Client: What is the target, and where does the binder sit on it?

Consultant: It is a peptide deformylase from Bacillaceae, an enzyme that removes the formyl group from newly made proteins. The site combines a stretch near its N-terminus, a central loop and its C-terminal end.

Client: Here is the target sequence: MFSILTFPNPILFQKAIDVEHIYSVTPLLNEMKTFVENSPHVLGISLPQVGVSKRAFVARFTTGTEILINPNFYILDPTPNSLPSGEGCISLPGIIGIVPRYLIIRISYLSIFGERIFREMGGMDSIIFQHEFDHLEGILFTSKTLQAF

And here is the starting design, a 94-residue minibinder: DKAKKIAREVVEEFKDLGDDEDEKEFEKLLQRYAESKSGDSEEFLKDIKAFIKYVKEKAESDDVDERVKKRMKNGVIQYVEFLVRRAENRKKRS

Predicted structure:
């Protein structure tokens, strides 16, 4: 059981530290994964958003809902790409904004079994990853939005 | 009028959060909103004032470092800007 932290909780603005012991966060990450799977309008949730300042999150990609531990990425195509309906965040209820994201990225992360995975991502998946990655940097989407609603 | 007075009180509450450039831009935003004569502007500005006070209390807690405090303060400006612009846009569309 976990509670979602909302703005202006200070943890949301911290740069998270690496997960050193995967098993210490696995039960919580599995709870978060179940939460996302049961919440059709939630596309991702990070450990900082549940009060744990460590570098992991859950994301709903087109291929399924994934747990990503110690993720990184680099830019393959920096062309601006935005969700047309805008991005929202469960930690900022009622706010939606248009955010430019990199079109194509190459990501790496650890699975809950400690396996390093590499993928290229574009479109919606790229947007979701970058949104959740920003939470690990202590960055909320409102600092990057061009227009809010 | 009452909305303009409350807007000035909000700016006073904000002074300890931002720097001088942020304060000037924030004041312009709040005065513009107060002048819009929205029926809810007085209550909305009171809510913003209370919110700023709450953020100041959170930012000054013992466990919050200075980089985090700065990010929280900048976040207040951005969040209030979005709320005000959303409130203005809803009035235009209705």
């Amino acid at each position: 059981m976990f509670s979602i932290l909302t703005f202006p909780n200070p943890i949301l603005f911290q740069k998270a530290i690496d997960v050193e012991h995967i098993y210490s966060v696995t039960p919580l990450l599995n709870e978060m994964k179940t939460f996302v799977e049961n919440s059709p309008h939630v596309l991702g949730i990070s450990l900082p958003q549940v009060g744990v300042s460590k570098r992991a999150f859950v994301a709903r990609f087109t291929t399924g809902t994934e747990i990503l531990i110690n993720p990184n990425f680099y830019i393959l195509d920096p062309t601006p790409n935005s969700l047309p309906s805008g991005e929202g965040c469960i930690s900022l209820p009622g706010i939606i904004g248009i955010v430019p994201r990199y079109l194509i990225i190459r990501i790496s992360y650890l699975s809950i079994f400690g396996e390093r995975i590499f993928r290229e991502m574009g479109g919606m998946d790229s947007i979701i990853f970058q949104h959740e990655f920003d939470h690990l940097e202590g960055i909320l989407f409102t600092s990057k939005t061009l227009q809010a609603f | 009028d009452k909305a303009k007075k409350i807007a000035r009180e909000v700016v006073e509450e904000f002074k300890d959060l931002g720097d001088d450039e942020d304060e000037k831009e924030f004041e312009k935003l709040l005065q513009r909103y107060a002048e819009s004569k929205s029926g809810d502007s007085e209550e909305f500005l009171k809510d913003i004032k209370a919110f700023i006070k709450y953020v100041k209390e959170k930012a000054e807690s013992d466990d919050v470092d200075e980089r985090v405090k700065k990010r929280m303060k900048n976040g207040v400006i951005q969040y209030v800007e979005f709320l005000v612009r959303r409130a203005e846009n809803r009035k235009k569309r209705s």

What are your answers based on?

Consultant: Every structure and every effect on binding is computed from modelled complexes, and none is measured. The binder presents its third and fourth helices to the target. Each mutant is compared with the reference, meaning the best design so far.

Client: What happens with Lys73→Pro in the binder?

Consultant: The calculation disfavors it. Lys73 has no lasting contact with the target, yet the mutant cannot be placed reliably. Proline lacks the backbone NH that a helix needs, so it probably distorts helix 4, which carries most of the interface.

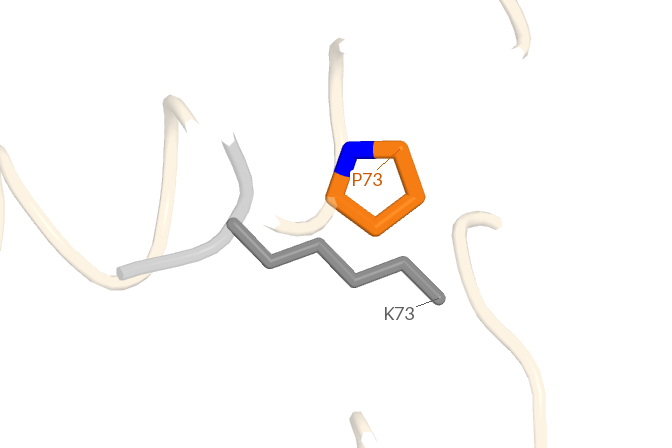
Lys73→Pro, with no target residue near enough to draw; close-ups show the old side chain in gray, the new in orange and target residues in blue. Dashes in these pictures mark polar contacts in a single prediction; the text counts only contacts that most of the models share.

Client: And Arg86→Phe?

Consultant: That is predicted to be damaging. Arg86 hydrogen-bonds to the backbone of target Gly94 and rests against Phe149. With phenylalanine, no trustworthy complex emerges. A rigid ring may fit poorly where a flexible chain lies between the target's loop and tail.

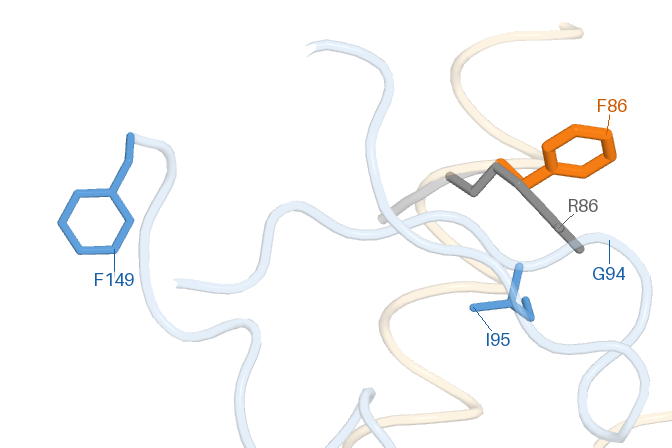
Arg86→Phe with target Gly94, Ile95 and Phe149.

Client: How does Arg85→Met fare?

Consultant: It is favored by the calculation and becomes the reference. Arg85 has no persistent partner, whereas methionine lies against Gln147 and Ala148 in the target's tail. Nearby, binder Asn89 gains a hydrogen bond to the Ala148 backbone, Arg86 reaches Ala148 and Phe82 reaches Ile96, although Arg86 loses its bond to Gly94. A flexible, nonpolar side chain seems to help helix 4 settle against the tail.

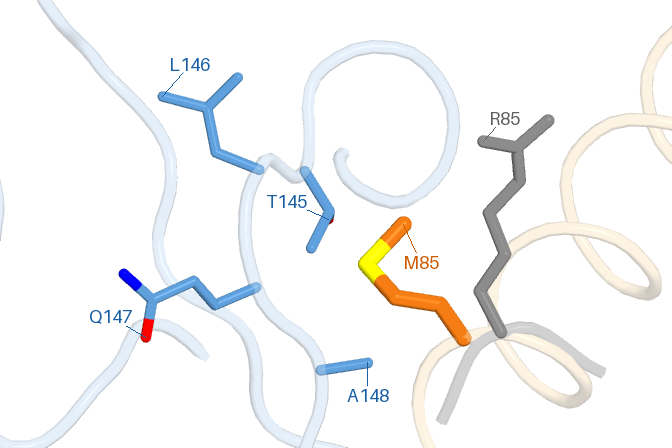
Arg85→Met with target Thr145, Leu146, Gln147 and Ala148, the old binder overlaid on the new pose.

Client: What about Arg71→Met?

Consultant: The prediction is that it is damaging. Arg71, on helix 4, hydrogen-bonds to the backbones of target Phe13 and Glu137 and also leans on Phe13. Methionine keeps the Phe13 contact and touches Gly138, but it cannot donate those bonds, which likely accounts for the loss.

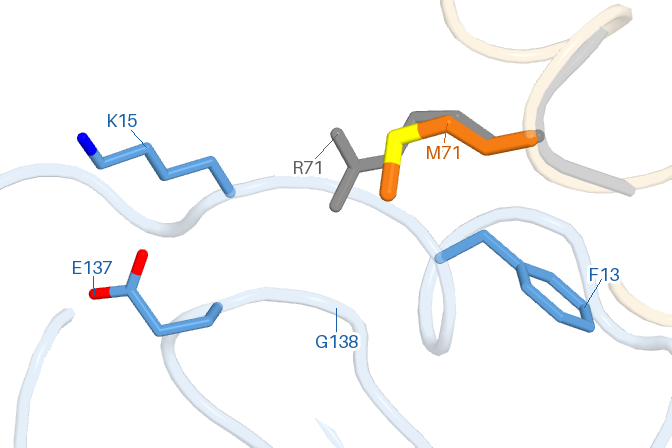
Arg71→Met with target Phe13, Lys15, Glu137 and Gly138.

Client: Does Arg90→Gln change anything?

Consultant: It is predicted to be tolerated, with essentially no change, so the reference keeps Arg90. The arginine only grazes target Phe149, and glutamine finds no regular partner. This position, late in helix 4, appears to contribute little.

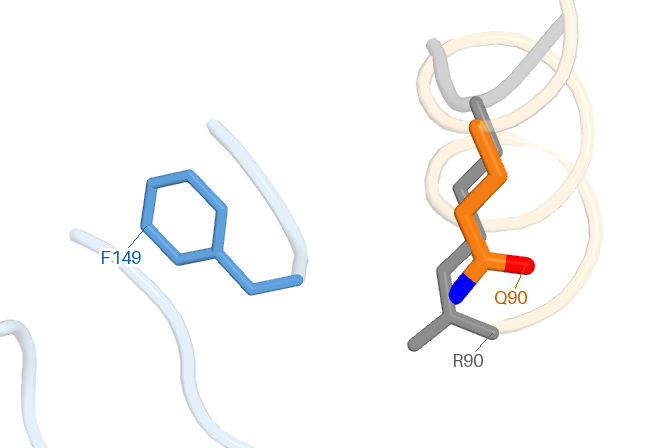
Arg90→Gln with target Phe149.

Client: What does Gly75→Val do?

Consultant: This mutant is disfavored by the calculation. Gly75 just brushes target Phe7 and Phe13, and valine presses on both. Binder Val55, Val68 and Arg71 also gain contacts, but Gln78 loses target Ser143, Tyr79 loses Phe7 and Phe82 loses Ile96. I infer that glycine lets helix 4 lie close, and that added bulk shifts its seating.

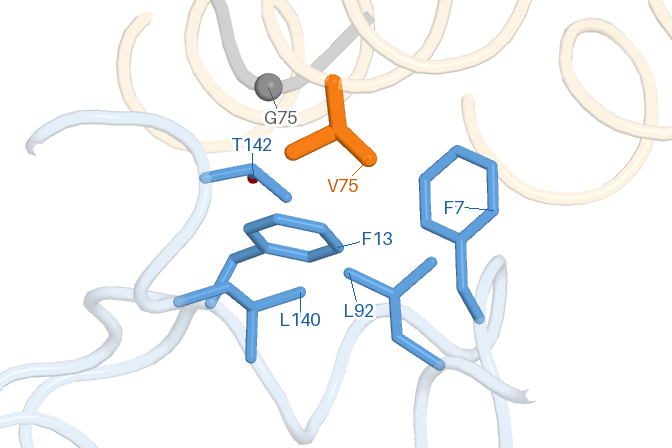
Gly75→Val with target Phe7, Phe13, Leu92, Leu140 and Thr142.

Client: And Phe82→Val?

Consultant: It is predicted to be advantageous, and Val82 joins Met85 in the reference. Phe82 spreads over target Ile95, Ile96, Gly97, Thr142, Thr145 and Ala148, while valine keeps only the threonines. Binder Met85 loses Ala148, but Arg86 recovers its hydrogen bond to Gly94. The ring may have been crowding the space between loop and tail, so touching more residues need not mean fitting better.

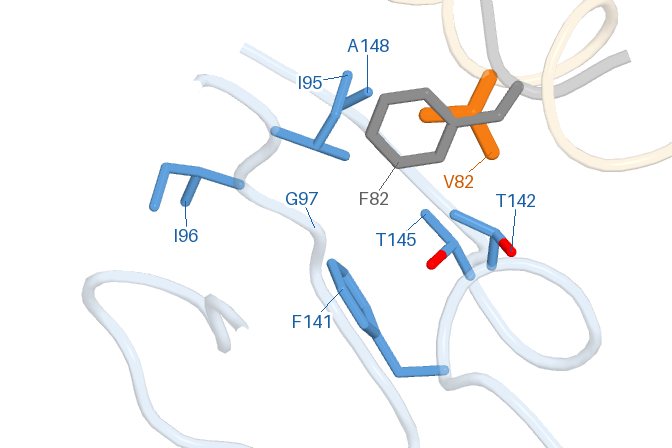
Phe82→Val with target Ile95, Ile96, Gly97, Phe141, Thr142, Thr145 and Ala148.

Client: What is the outcome for Met85→Trp?

Consultant: The calculation strongly disfavors it. Met85 now sits against target Leu146 and Gln147, and the tryptophan mutant has no dependable binding arrangement. With no contacts to inspect, I can only suggest that the broad, stiff indole cannot follow the tail as methionine does.

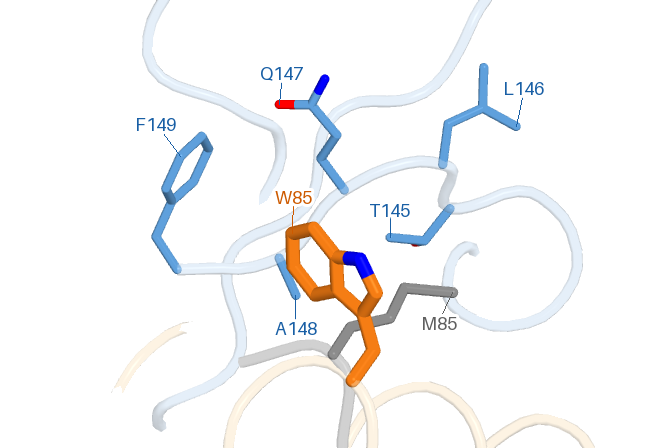
Met85→Trp overlaid on the reference pose, with target residues Thr145 through Phe149.

Client: How about Arg86→Met?

Consultant: Tolerated, with no real predicted gain or loss, so Arg86 stays. Methionine gives up the bond to target Gly94, keeps Ala148 and Phe149, and adds Ile95. Binder Met85 also picks up Ala148, and Asn89 picks up Phe149. Nonpolar contact apparently compensates, which suggests that neither the charge nor that hydrogen bond is essential.

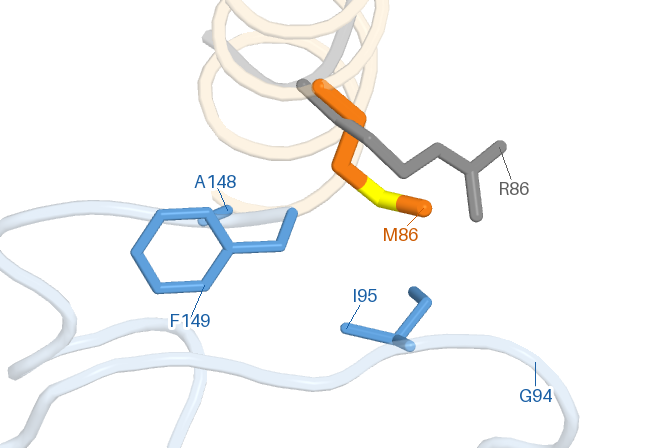
Arg86→Met with target Gly94, Ile95, Ala148 and Phe149.

Client: And Arg86→His?

Consultant: That edit is predicted to be severely damaging. Histidine touches target Phe149 and hydrogen-bonds to its backbone, but loses Gly94 and Ala148, even as binder Met85 gains Ala148. Methionine manages without the Gly94 bond, so that loss alone is an unlikely cause. Taken with phenylalanine, this suggests that the position needs a long, flexible chain instead of a ring.

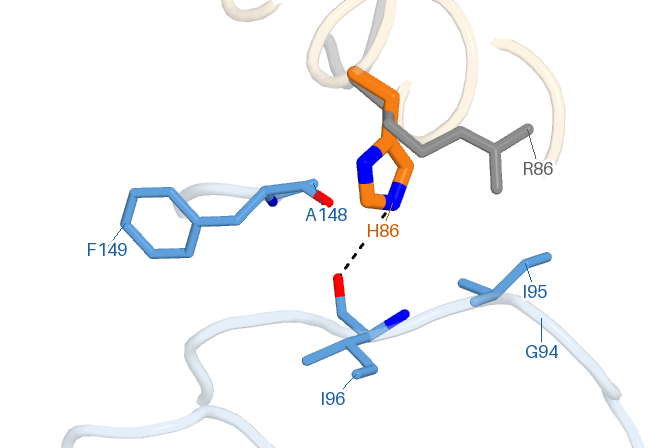
Arg86→His with target Gly94, Ile95, Ile96, Ala148 and Phe149.

Client: What comes of Met72→Gly?

Consultant: It is heavily disfavored by the calculation. Met72 nestles against target Pro10 and Phe13, and without it the binder's placement becomes uncertain. Glycine removes that hydrophobic contact and also tends to loosen helices, so either effect could be responsible.

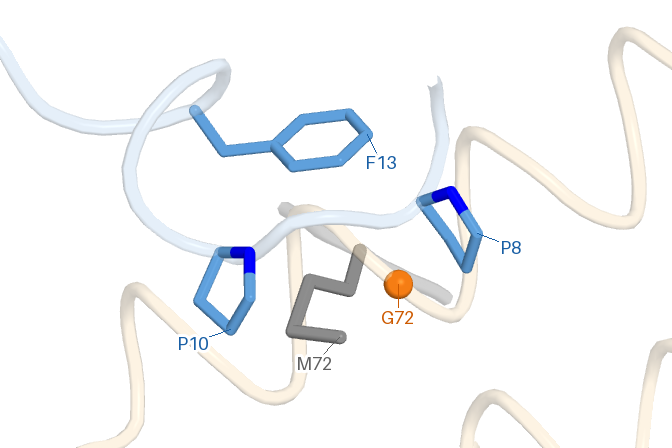
Met72→Gly overlaid on the reference pose, with target Pro8, Pro10 and Phe13.

Client: Where does Val82→Trp land?

Consultant: On the disfavored side of the calculation. Tryptophan leaves target Thr142 and Thr145 for Gly94, Ile95, Ala148 and Phe149, hydrogen-bonding to the Phe149 backbone. Binder Val68 gains Phe13 and Gln78 bonds to Thr142, but Tyr79 loses Leu92, Met85 loses Gln147 and Arg86 loses its Gly94 bond. As with phenylalanine, a large ring here seems to come at its neighbors' expense.

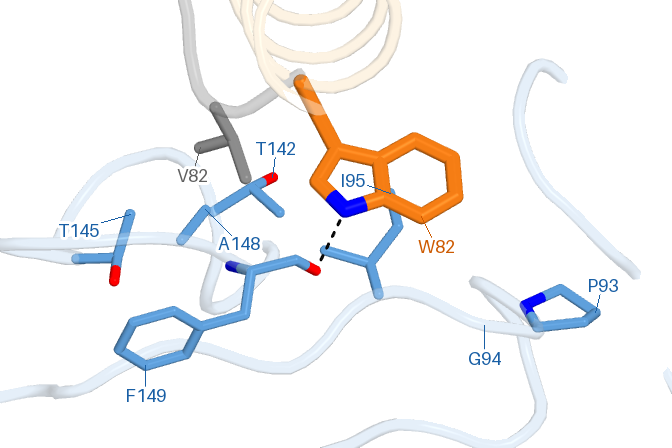
Val82→Trp with target Pro93, Gly94, Ile95, Thr142, Thr145, Ala148 and Phe149.

Client: What about Tyr54→Gln?

Consultant: The calculation favors it, so the reference now carries Gln54 alongside Val82 and Met85. Tyr54, on helix 3, lies against target Pro8, whereas glutamine only skims it. No new contact appears, so the contacts do not explain the improvement.

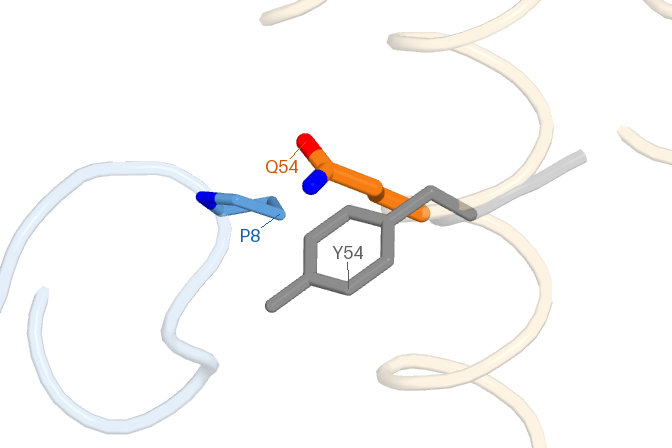
Tyr54→Gln with target Pro8.

Client: How does Leu83→Gln do?

Consultant: It is predicted to be damaging. Leu83, on helix 4, makes a hydrophobic contact with target Ile95, which glutamine hardly reaches. Binder Arg86 gains a hydrogen bond to the Phe149 backbone, but that does not make up the difference. A polar amide is probably a poor partner for isoleucine's hydrocarbon side chain.

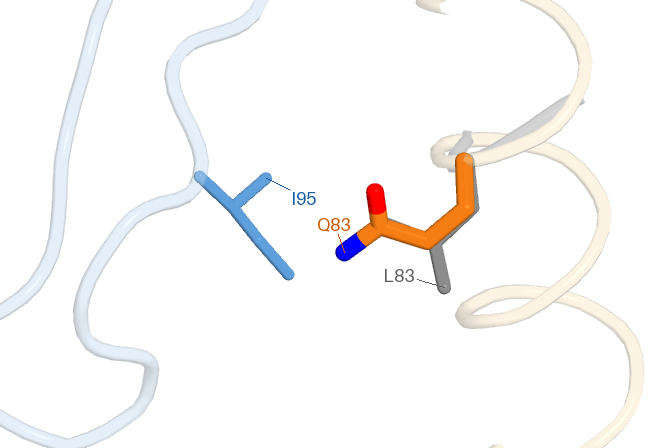
Leu83→Gln with target Ile95.

Client: And Arg71→Lys?

Consultant: The calculation disfavors this one. Lysine keeps the hydrogen bonds to the backbones of target Phe13 and Glu137, as well as the contact with Phe13, so the pattern of contacts offers no explanation. Arginine's longer reach and flat guanidinium group may give better geometry. Since methionine also falls short, neither a long chain nor a positive charge seems sufficient.

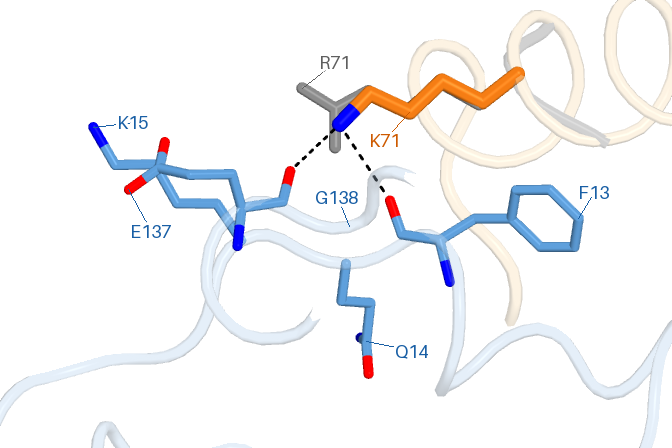
Arg71→Lys with target Phe13, Gln14, Lys15, Glu137 and Gly138.

Client: What does Lys58→Ser do?

Consultant: It is predicted to be tolerated, leaving things about level, and Lys58 is retained. Lysine, on helix 3, touches target Pro10. Serine touches both Pro8 and Pro10, while binder Leu83 loses Ile95. Length and charge seem to matter little at position 58.

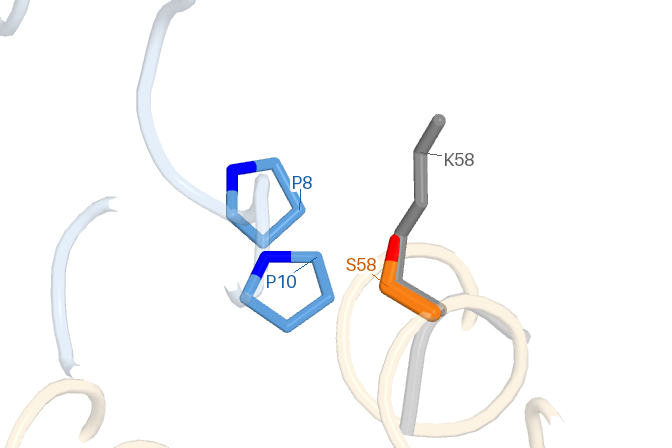
Lys58→Ser with target Pro8 and Pro10.

Client: Which design comes out best overall?

Consultant: The one with Tyr54→Gln + Phe82→Val + Arg85→Met. It is strongly favored over the start by the calculation, and its interface is modelled with confidence.

Its sequence is: DKAKKIAREVVEEFKDLGDDEDEKEFEKLLQRYAESKSGDSEEFLKDIKAFIKQVKEKAESDDVDERVKKRMKNGVIQYVEVLVMRAENRKKRS

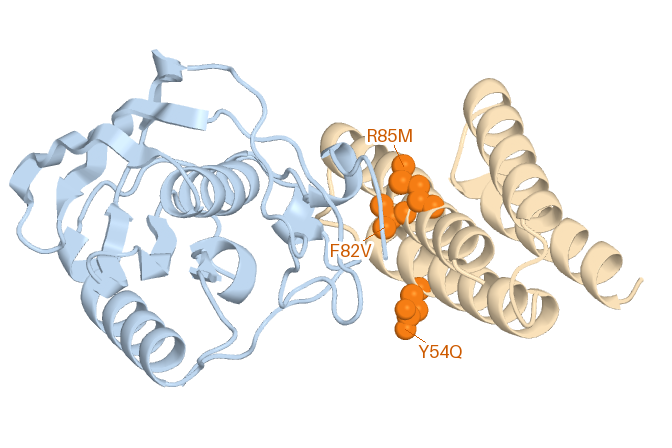
The whole final complex, with the target in pale blue, the binder in pale orange and the side chains that differ from the start as orange spheres.

Client: So what does this target want from a binder?

Consultant: The predictions favor an unbroken helix 4 running across the site. At one end, they favor Met72 against target Pro10 and Phe13, and arginine specifically at 71, bonding to the backbones of Phe13 and Glu137. Binder Phe51, Val55, Val64 and Val68 add nonpolar cover over target Phe7, Pro8 and Pro10, and Tyr79 spans Phe7, Leu92 and Ile95, though no mutant tests those positions.

Further along, the preferred side chains are glycine at 75, a compact valine at 82 against target Thr142 and Thr145, and a hydrophobic leucine at 83 against Ile95. The target's tail is best met by flexible chains, methionine at 85 and arginine or methionine at 86, with binder Asn89 bonding to the Ala148 backbone. Glutamine is preferred to tyrosine at 54, while 58 and 90 accept the polar replacements tried.

The predictions argue against proline at 73, glycine at 72, added bulk at 75, a polar amide at 83 and aromatic rings at 82, 85 or 86. They favor side chains sized to let the whole helix sit well, even when a larger one would touch more of the target.